Side-chain substitutions in a minibinder against the Streptomyces E9imm peptide

The site on the E9imm peptide from Streptomyces posed a problem of mixed chemistry, with aromatic and aliphatic side chains lying close to acidic and basic ones. A binder had to cover nonpolar surface without leaving nearby charges deprived of both water and a partner. The starting design was a helical minibinder of 91 residues. All structures and outcomes described here were computed by a structure prediction model, and real binding may differ.

Target sequence: MRPMEMSRAEAAALVQRIMDADYASKDEVDGWLGRLDRALACPSGHVSGLIFWPPERELSADEVVGQALAYRPIPLGGRAESETR

Starting binder sequence: PSLEELLEEAKAEHERLEKIADELTERELRAFKAQVKELLDMAIAQHRRGEISDSYYELVMYNVLFFLLFIRKNTRLARERARRASGGNNQ

Predicted complex (target, then binder):
Amino acid sequence: MRPMEMSRAEAAALVQRIMDADYASKDEVDGWLGRLDRALACPSGHVSGLIFWPPERELSADEVVGQALAYRPIPLGGRAESETR
Amino acid sequence: PSLEELLEEAKAEHERLEKIADELTERELRAFKAQVKELLDMAIAQHRRGEISDSYYELVMYNVLFFLLFIRKNTRLARERARRASGGNNQ
């Protein structure tokens, strides 16, 4: 289990800024997405997938963080090496 | 179509949509998102198979992020315009 390197509220605020296009550059957003993946113990690209490609419906920022925190790698076979890092 | 062709087509479409961004509809943005999805899926598949370099993959992914940020921002704005046109901001 990872310690939270960023509070849940901080993570949700950062996701909300991405969702609201509240950033100066896409390099900044790319860095924020990397921080979120690391802070929430997710594979590279996982948080961006939840934001841009939600499986069923658009998620709120709180829902994105909640689903990222609930991420569980598949213990058998389905955990093929991720190429997103 | 090749990955390079899909990337160039998406860049051209993005440039075109930027010029009319204040008039875009959700339907038009969904169409562009589907185009970006095709590009993304091909890039992931080719990179996984070793068919493109890490640096080219990163270039594609950087552009995809740019397109997705554009799409999300303008989808939100298009929804707001549609709500105002119907005469109700908050119901």

In the starting model, binder helix 2 laid Lys33, Lys37 and Leu40 against target Trp53. From helix 3, Leu65, Leu68, Leu69 and Arg72 surrounded target Phe52, while Tyr62 and Phe66 met target Lys26. Binder Arg76 and Arg79 formed salt bridges with target Asp20 and Glu58, respectively. Each mutant was made from, and compared with, the best binder up to that point, called the template.

Mutant 1. Carrying Arg72Thr+Arg79Lys, the binder was predicted to interact much more strongly with the target than the starting design did. Thr72 kept the arginine's contacts with target Met19 and Phe52, and Lys79 kept the salt bridge to target Glu58. Nearby, binder Phe66, Leu69 and Lys73 gained contacts with target Tyr23, Ile18 and Asp20, respectively. A compact threonine may have let helix 3 settle closer, although neither mutation was tested alone. This mutant became the template.

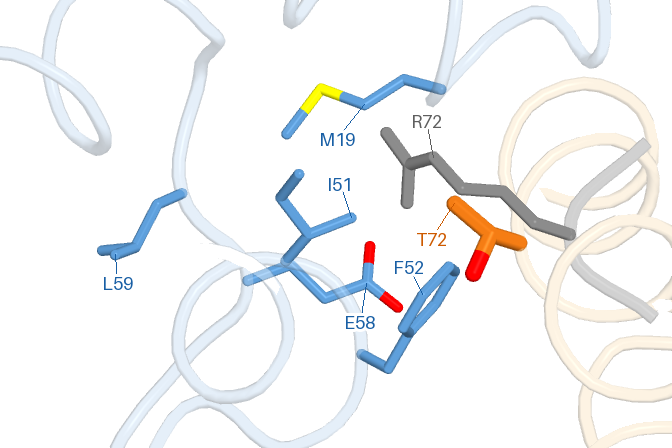
Arg72Thr near target Met19, Phe52 and Glu58, with the old side chain in gray, the new one in orange and target residues in blue. Each close-up shows one of several predicted models, with close polar atoms joined by dashes; the discussion ignores those that don't recur across predictions.

Mutant 2. For the Asp41Asn variant, predicted binding deteriorated. Neither side chain at this helix 2 position made a lasting contact with the target, so the contacts did not explain the cost of removing the charge. Asp41 was retained.

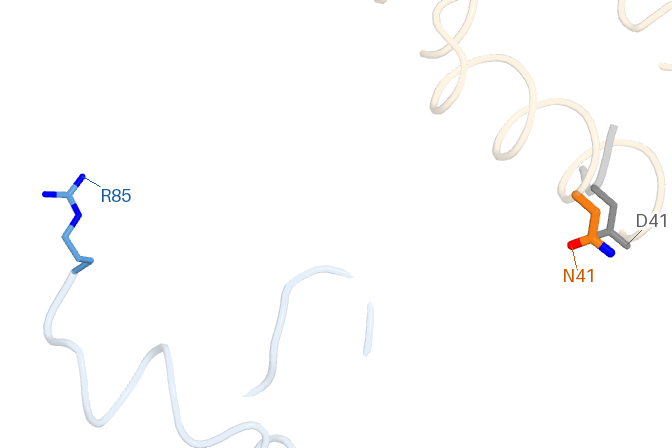
Asp41Asn, shown with target Arg85.

Mutant 3. The computed effect of Leu69Ile+Thr72Arg on binding was detrimental. Ile69 touched target Ala21 in place of Ile18, while Arg72 still met target Met19 and Phe52. Binder Lys73 lost contact with target Asp20 and Ala21, and binder Arg76 lost its salt bridge to Asp20. Either the altered branching or the longer side chain may have unseated this stretch of helix 3. The template was unchanged.

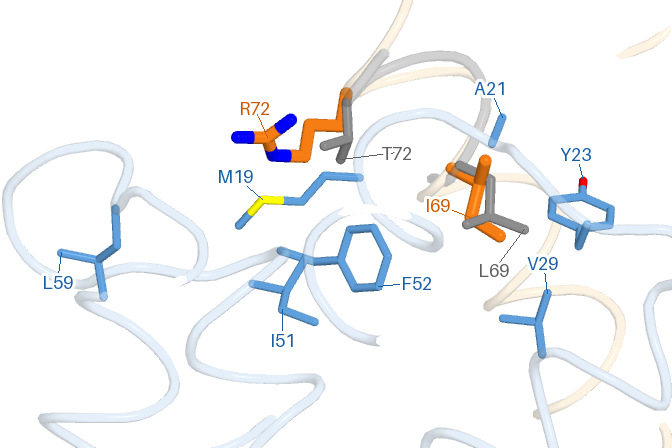
Leu69Ile+Thr72Arg among target Met19, Ala21, Tyr23, Val29 and Phe52.

Mutant 4. Leu65Gln+Thr72Asn gave a large loss of predicted affinity and was not kept. In the template, Leu65 lay against target Lys26, Val29 and Phe52, and Thr72 against target Met19 and Phe52. The mutant could not be placed reliably on the target. Polar amides were plausibly ill suited to this largely nonpolar surface.

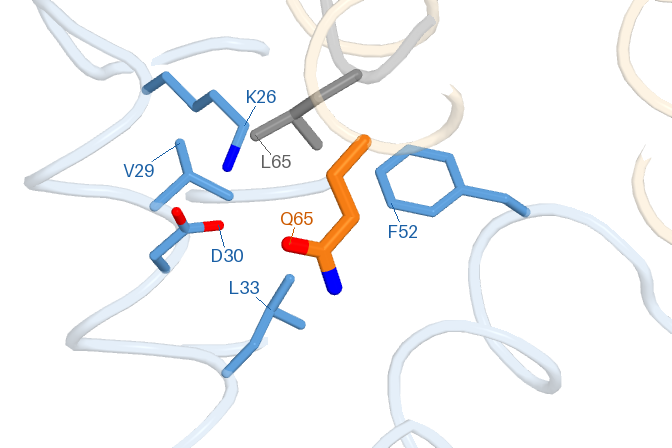
Leu65Gln beside target Lys26, Val29, Asp30, Leu33 and Phe52.

Mutant 5. All told, the Leu40Phe+Phe66Ile variant was expected to bind more weakly. Phe40 still rested on target Trp53, but Ile66 lost target Tyr23 and kept only Lys26. Binder Leu69 traded target Ile18 for Lys26, and binder Thr72 and Lys73 parted from target Phe52 and Asp20, respectively. Removing the aromatic ring may have loosened helix 3, though added bulk on helix 2 could also have contributed. Neither mutation was carried forward.

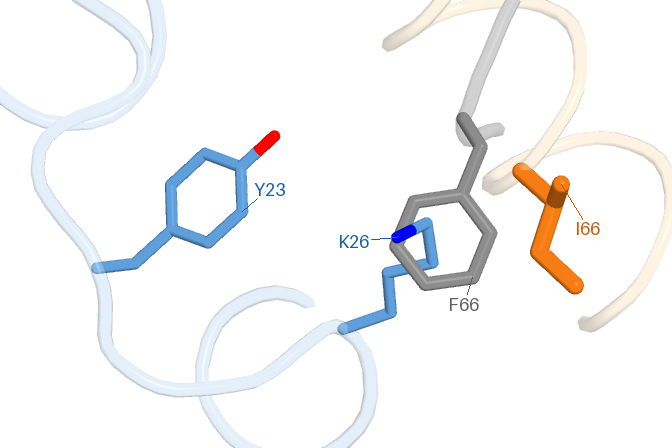
Phe66Ile with target Tyr23 and Lys26.

Mutant 6. Where Tyr62Asp was made, modelled affinity climbed sharply. The tyrosine on helix 3 had leaned on target Lys26, which the aspartate only grazed. The binder shifted, bringing its Leu69 against target Lys26 and its Arg76 against target Asp20, while giving up some contacts with target Val29, Tyr23 and Ile18. A small acid near the lysine may have offered electrostatic attraction and room to reseat, although no salt bridge appeared at position 62 in this model. The mutant became the template.

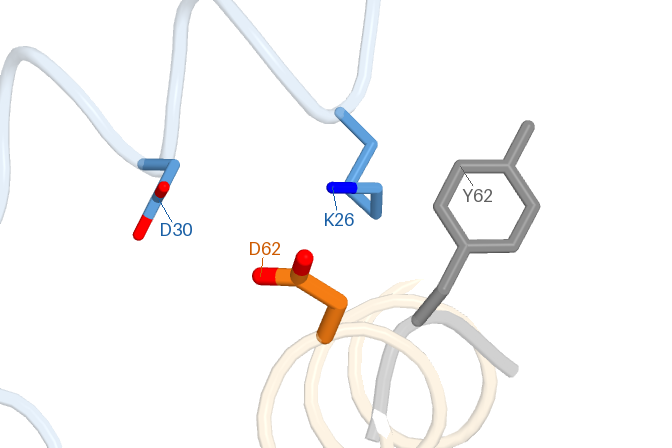
Tyr62Asp with target Lys26 and Asp30.

Mutant 7. Carrying Lys33Gly+Arg76Pro, the binder formed a much weaker predicted interaction than the template, which was retained. Lys33 had hydrogen-bonded to the backbone of target Phe52 and lain along Trp53, and Arg76 had paired with target Asp20. No dependable complex emerged for the mutant. Besides removing those side chains, glycine and proline may have destabilized their helices.

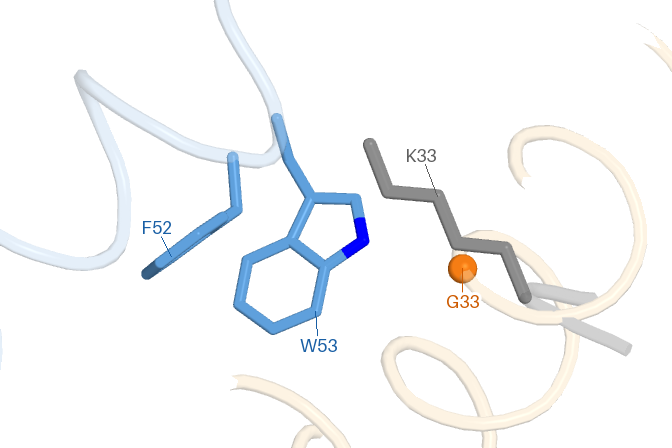
Lys33Gly next to target Phe52 and Trp53.

Mutant 8. For the Asp62Glu+Lys73Phe variant, computed binding deteriorated greatly. Asp62 had lightly touched target Lys26, and Lys73 had rested on target Ala21. The new contacts were too uncertain to read. A rigid ring may have fitted poorly against that target loop, but the longer acid could have shared the blame. Both mutations were dropped.

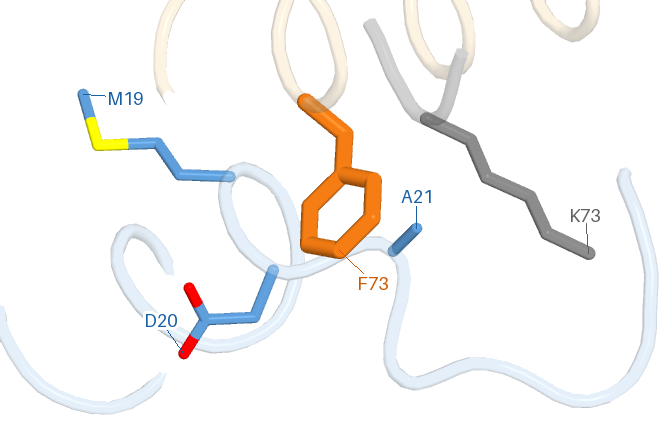
Lys73Phe beside target Met19, Asp20 and Ala21.

Mutant 9. The predicted effect of Leu65His+Arg76Lys was strongly detrimental, and the template stood. Leu65 had been nestled among target Lys26, Asp30, Leu33 and Phe52, with Arg76 bridging to target Asp20. The model gave no trustworthy arrangement for the mutant. Histidine was perhaps too polar for the leucine's place, and lysine, despite its charge, lacked arginine's capacity for paired hydrogen bonds.

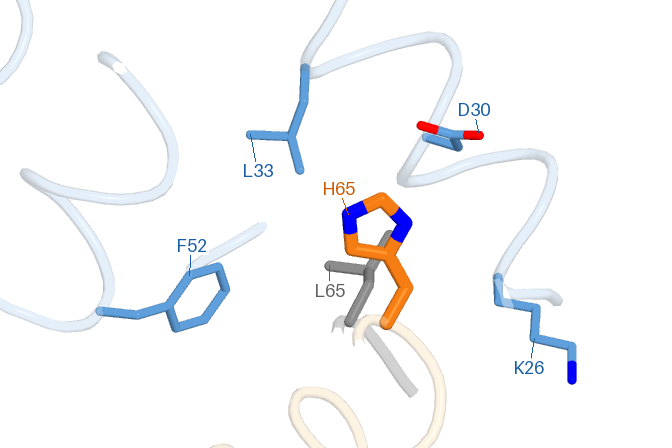
Leu65His among target Lys26, Asp30, Leu33 and Phe52.

Mutant 10. Lys33Ile+Leu69Met gave a large loss of computed affinity and was discarded. Its placement on the target was unresolved. Isoleucine could not donate the lysine's hydrogen bond to the backbone of target Phe52, and a flexible methionine may have fitted less snugly than leucine among target Tyr23, Lys26, Val29 and Phe52.

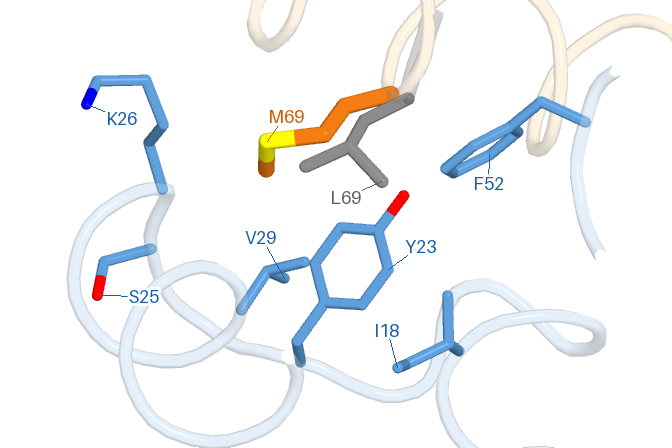
Leu69Met among target Ile18, Tyr23, Lys26, Val29 and Phe52.

Mutant 11. Overall, the Asp62Glu+Lys79Gly variant was predicted to bind more weakly. Glu62, like the aspartate, only brushed target Lys26, whereas Gly79 forfeited the salt bridge to target Glu58. Helix 3 also rearranged, gaining contacts with target Val29, Ile18 and Phe52 and losing others with target Asp30, Lys26 and Asp20. The missing ion pair was a likely contributor, though it was not isolated. The template was unchanged.

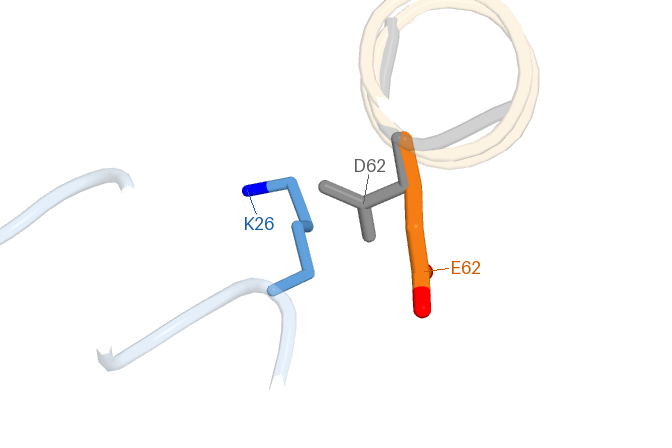
Asp62Glu near target Lys26, with the old binder superimposed on the new pose.

Mutant 12. Where Leu40Val was made, predicted affinity fell steeply. Leucine had pressed against target Trp53, which the shorter valine scarcely reached. This single mutation suggested that position 40 needed enough reach to engage the target, although valine's lower helix propensity may also have mattered. Valine was not adopted.

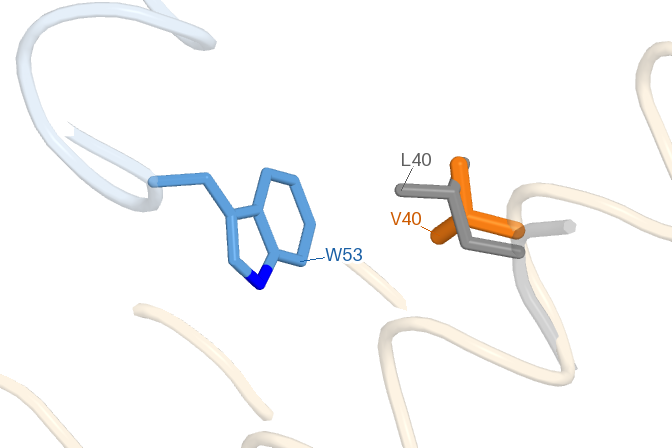
Leu40Val with target Trp53.

Mutant 13. Carrying Lys33Ile+Leu69Asn, the binder was expected to interact far more weakly than the template, which was kept. No credible binding geometry was obtained. The pair removed the hydrogen-bond donor for the backbone of target Phe52 and put a polar amide where leucine had covered target Tyr23, Val29 and Phe52. Either change could have accounted for the loss.

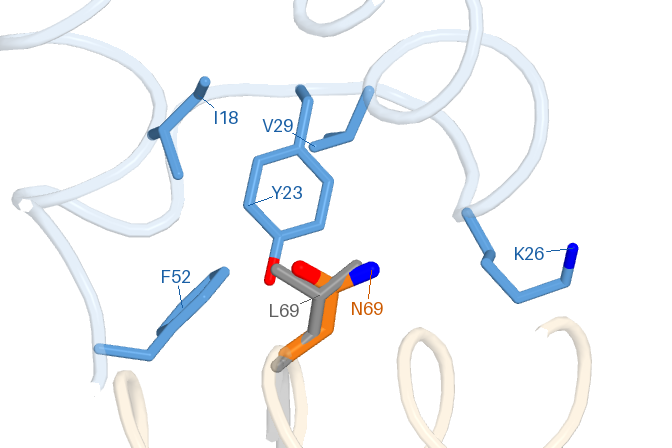
Leu69Asn overlaid on the earlier design's pose, with target Ile18, Tyr23, Lys26, Val29 and Phe52.

Mutant 14. For the Lys33Phe+Asp41Glu variant, modelled binding deteriorated severely, and the complex was poorly defined. Phenylalanine might have lain against target Trp53 as lysine had, but its ring could not replace the hydrogen bond to target Phe52. Asp41 had no stable target contact, yet mutant 2 cautioned against assuming that its replacement was harmless. Neither mutation was kept.

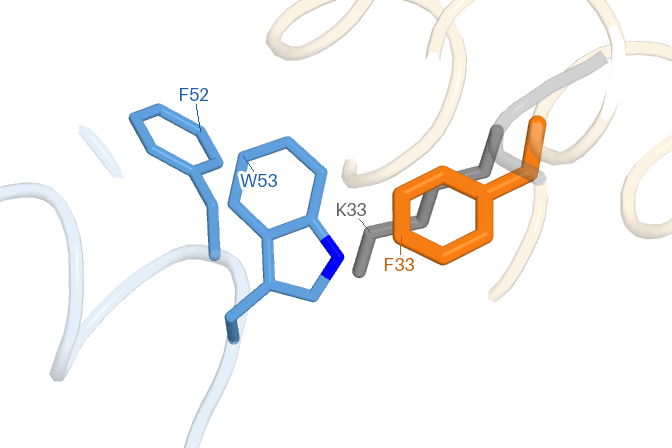
Lys33Phe next to target Phe52 and Trp53.

Mutant 15. The effect of Leu40Asp+Lys79Arg on predicted binding was favorable. Asp40 preserved the contact with target Trp53 and added a salt bridge to target Arg85, and binder Val36 now also met Trp53. Arg79 paired with target Glu58 as the lysine had. The new ion pair offered the simplest explanation, suggesting that position 40 lay at a rim where charge was useful, but the mutations were not separated. Both entered the template.

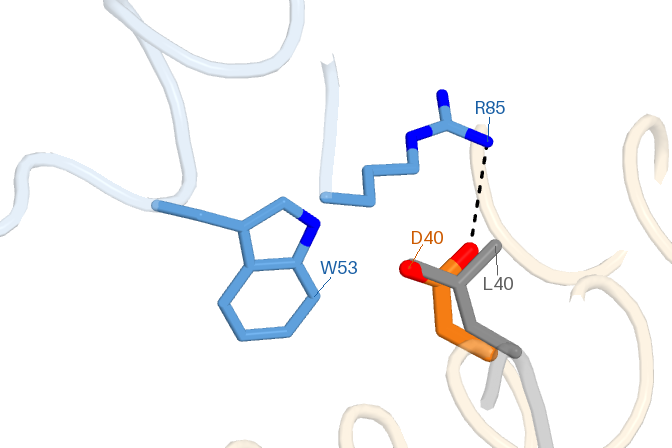
Leu40Asp with target Trp53 and Arg85.

Mutant 16. Met61Asp+Thr72Lys gave a large loss of modelled affinity and was set aside. Met61 on helix 3 had only skimmed target Arg85, whereas Asp61 sat near target Asp30, where repulsion was plausible. Lys72 still contacted target Met19, but its length may have displaced the helix. Binder Asp62 gained packing against target Lys26, while binder Val36, Leu69 and Arg76 lost theirs against target Trp53, Lys26 and Asp20, respectively.

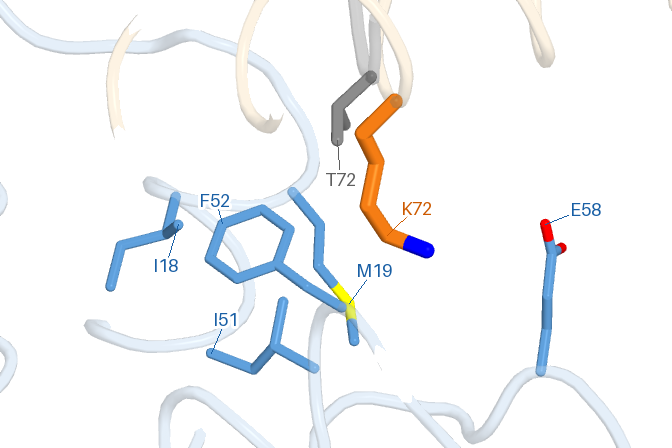
Thr72Lys among target Ile18, Met19, Ile51, Phe52 and Glu58.

Mutant 17. All told, the Asp62Gly+Arg79Pro variant was computed to bind more weakly. In this template, Asp62 formed a salt bridge with target Lys26, despite lying near the like-charged target Asp30, and Arg79 paired with target Glu58. Gly62 hardly touched the lysine, and Pro79 made no persistent contact. The lost ion pairs and poorer helix formation could both have contributed. The template stood.

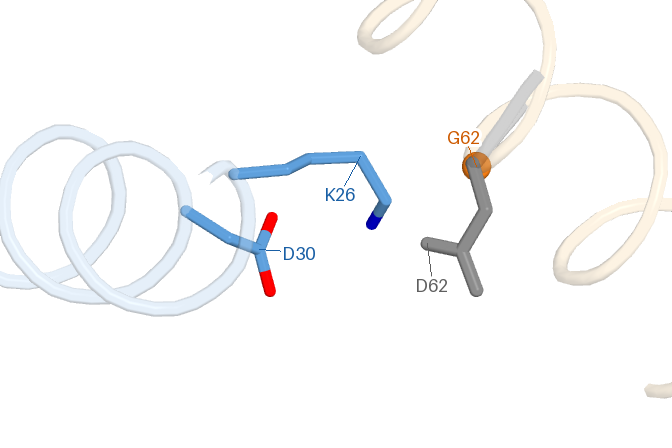
Asp62Gly with target Lys26 and Asp30.

Mutant 18. Where Leu68Trp was made, expected affinity dropped sharply. The tryptophan retained the leucine's contacts with target Phe52 and Trp53 and also reached target Ile18 and Ile51, but neighboring binder Leu69 lost its hold on Phe52. The bulky ring may therefore have gained its contacts by prying apart existing packing. Leu68 was retained.

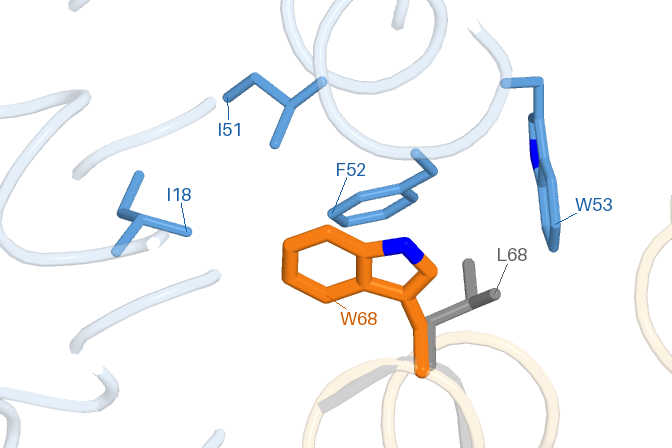
Leu68Trp among target Ile18, Ile51, Phe52 and Trp53.

Mutant 19. Carrying Leu69Tyr+Thr72Ile, the binder formed a far weaker predicted interaction than the template. Tyr69 kept target Tyr23, Val29 and Phe52 but lost Lys26, and Ile72 reached target Phe52 as well as Met19. Binder Asp62 gained packing against target Lys26, whereas binder Leu65 and Arg76 drew away from target Asp30 and Asp20, respectively. The added bulk may have disturbed the seating of helix 3. Neither mutation was adopted.

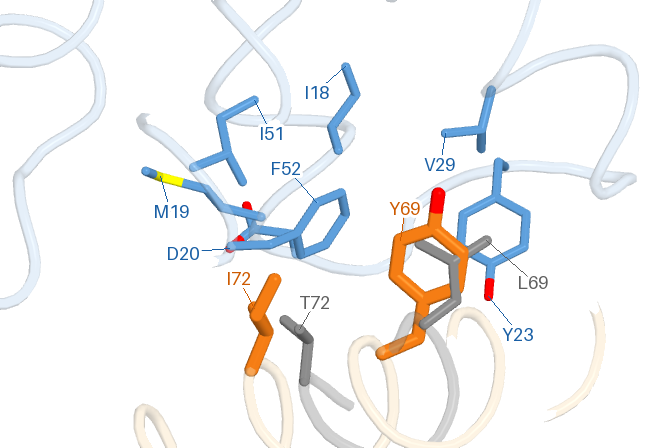
Leu69Tyr+Thr72Ile among target Met19, Asp20, Tyr23, Val29 and Phe52.

The best design overall was mutant 15, which differed from the start by Leu40Asp+Tyr62Asp+Arg72Thr, position 79 having returned to arginine. Its predicted binding was far better than that of the starting design, and its interface was modelled with confidence.

Final binder sequence: PSLEELLEEAKAEHERLEKIADELTERELRAFKAQVKELDDMAIAQHRRGEISDSYYELVMDNVLFFLLFITKNTRLARERARRASGGNNQ

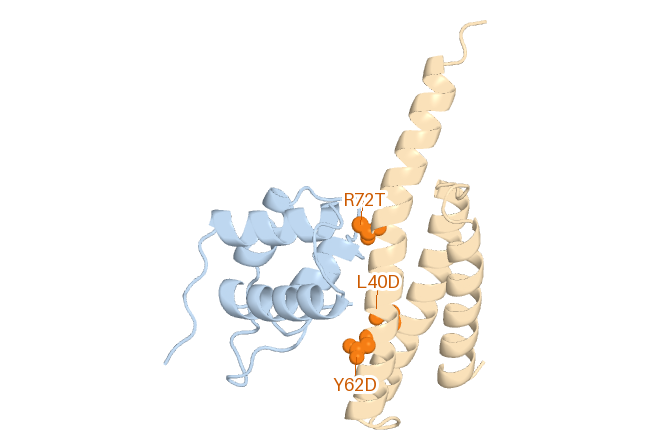
The whole final complex, with the target in pale blue, the binder in pale orange and the side chains that differ from the start as orange spheres.

For this target, the predictions favored a nonpolar center of moderate size, with binder Leu65, Leu68 and Leu69 around target Phe52 and a compact Thr72 against target Met19. On helix 2, they favored Lys33 as a donor to the backbone of target Phe52, with Val36 and Lys37 along target Trp53. Position 40 did best with a side chain that reached Trp53, and aspartate also paired with target Arg85. Complementary charges completed the rim: binder Asp62 by target Lys26, Arg76 by target Asp20, and a basic residue at 79 by target Glu58.

The predictions disfavored tryptophan at binder position 68, valine at 40, tyrosine at 62 and asparagine at 41, each on the evidence of a single mutation. Less certainly, because the mutations came in pairs, they argued against polar or larger replacements for Leu65 and Leu69, long basic side chains at 72, loss of Lys33, an acid at 61 beside target Asp30, and glycine or proline in the interface helices.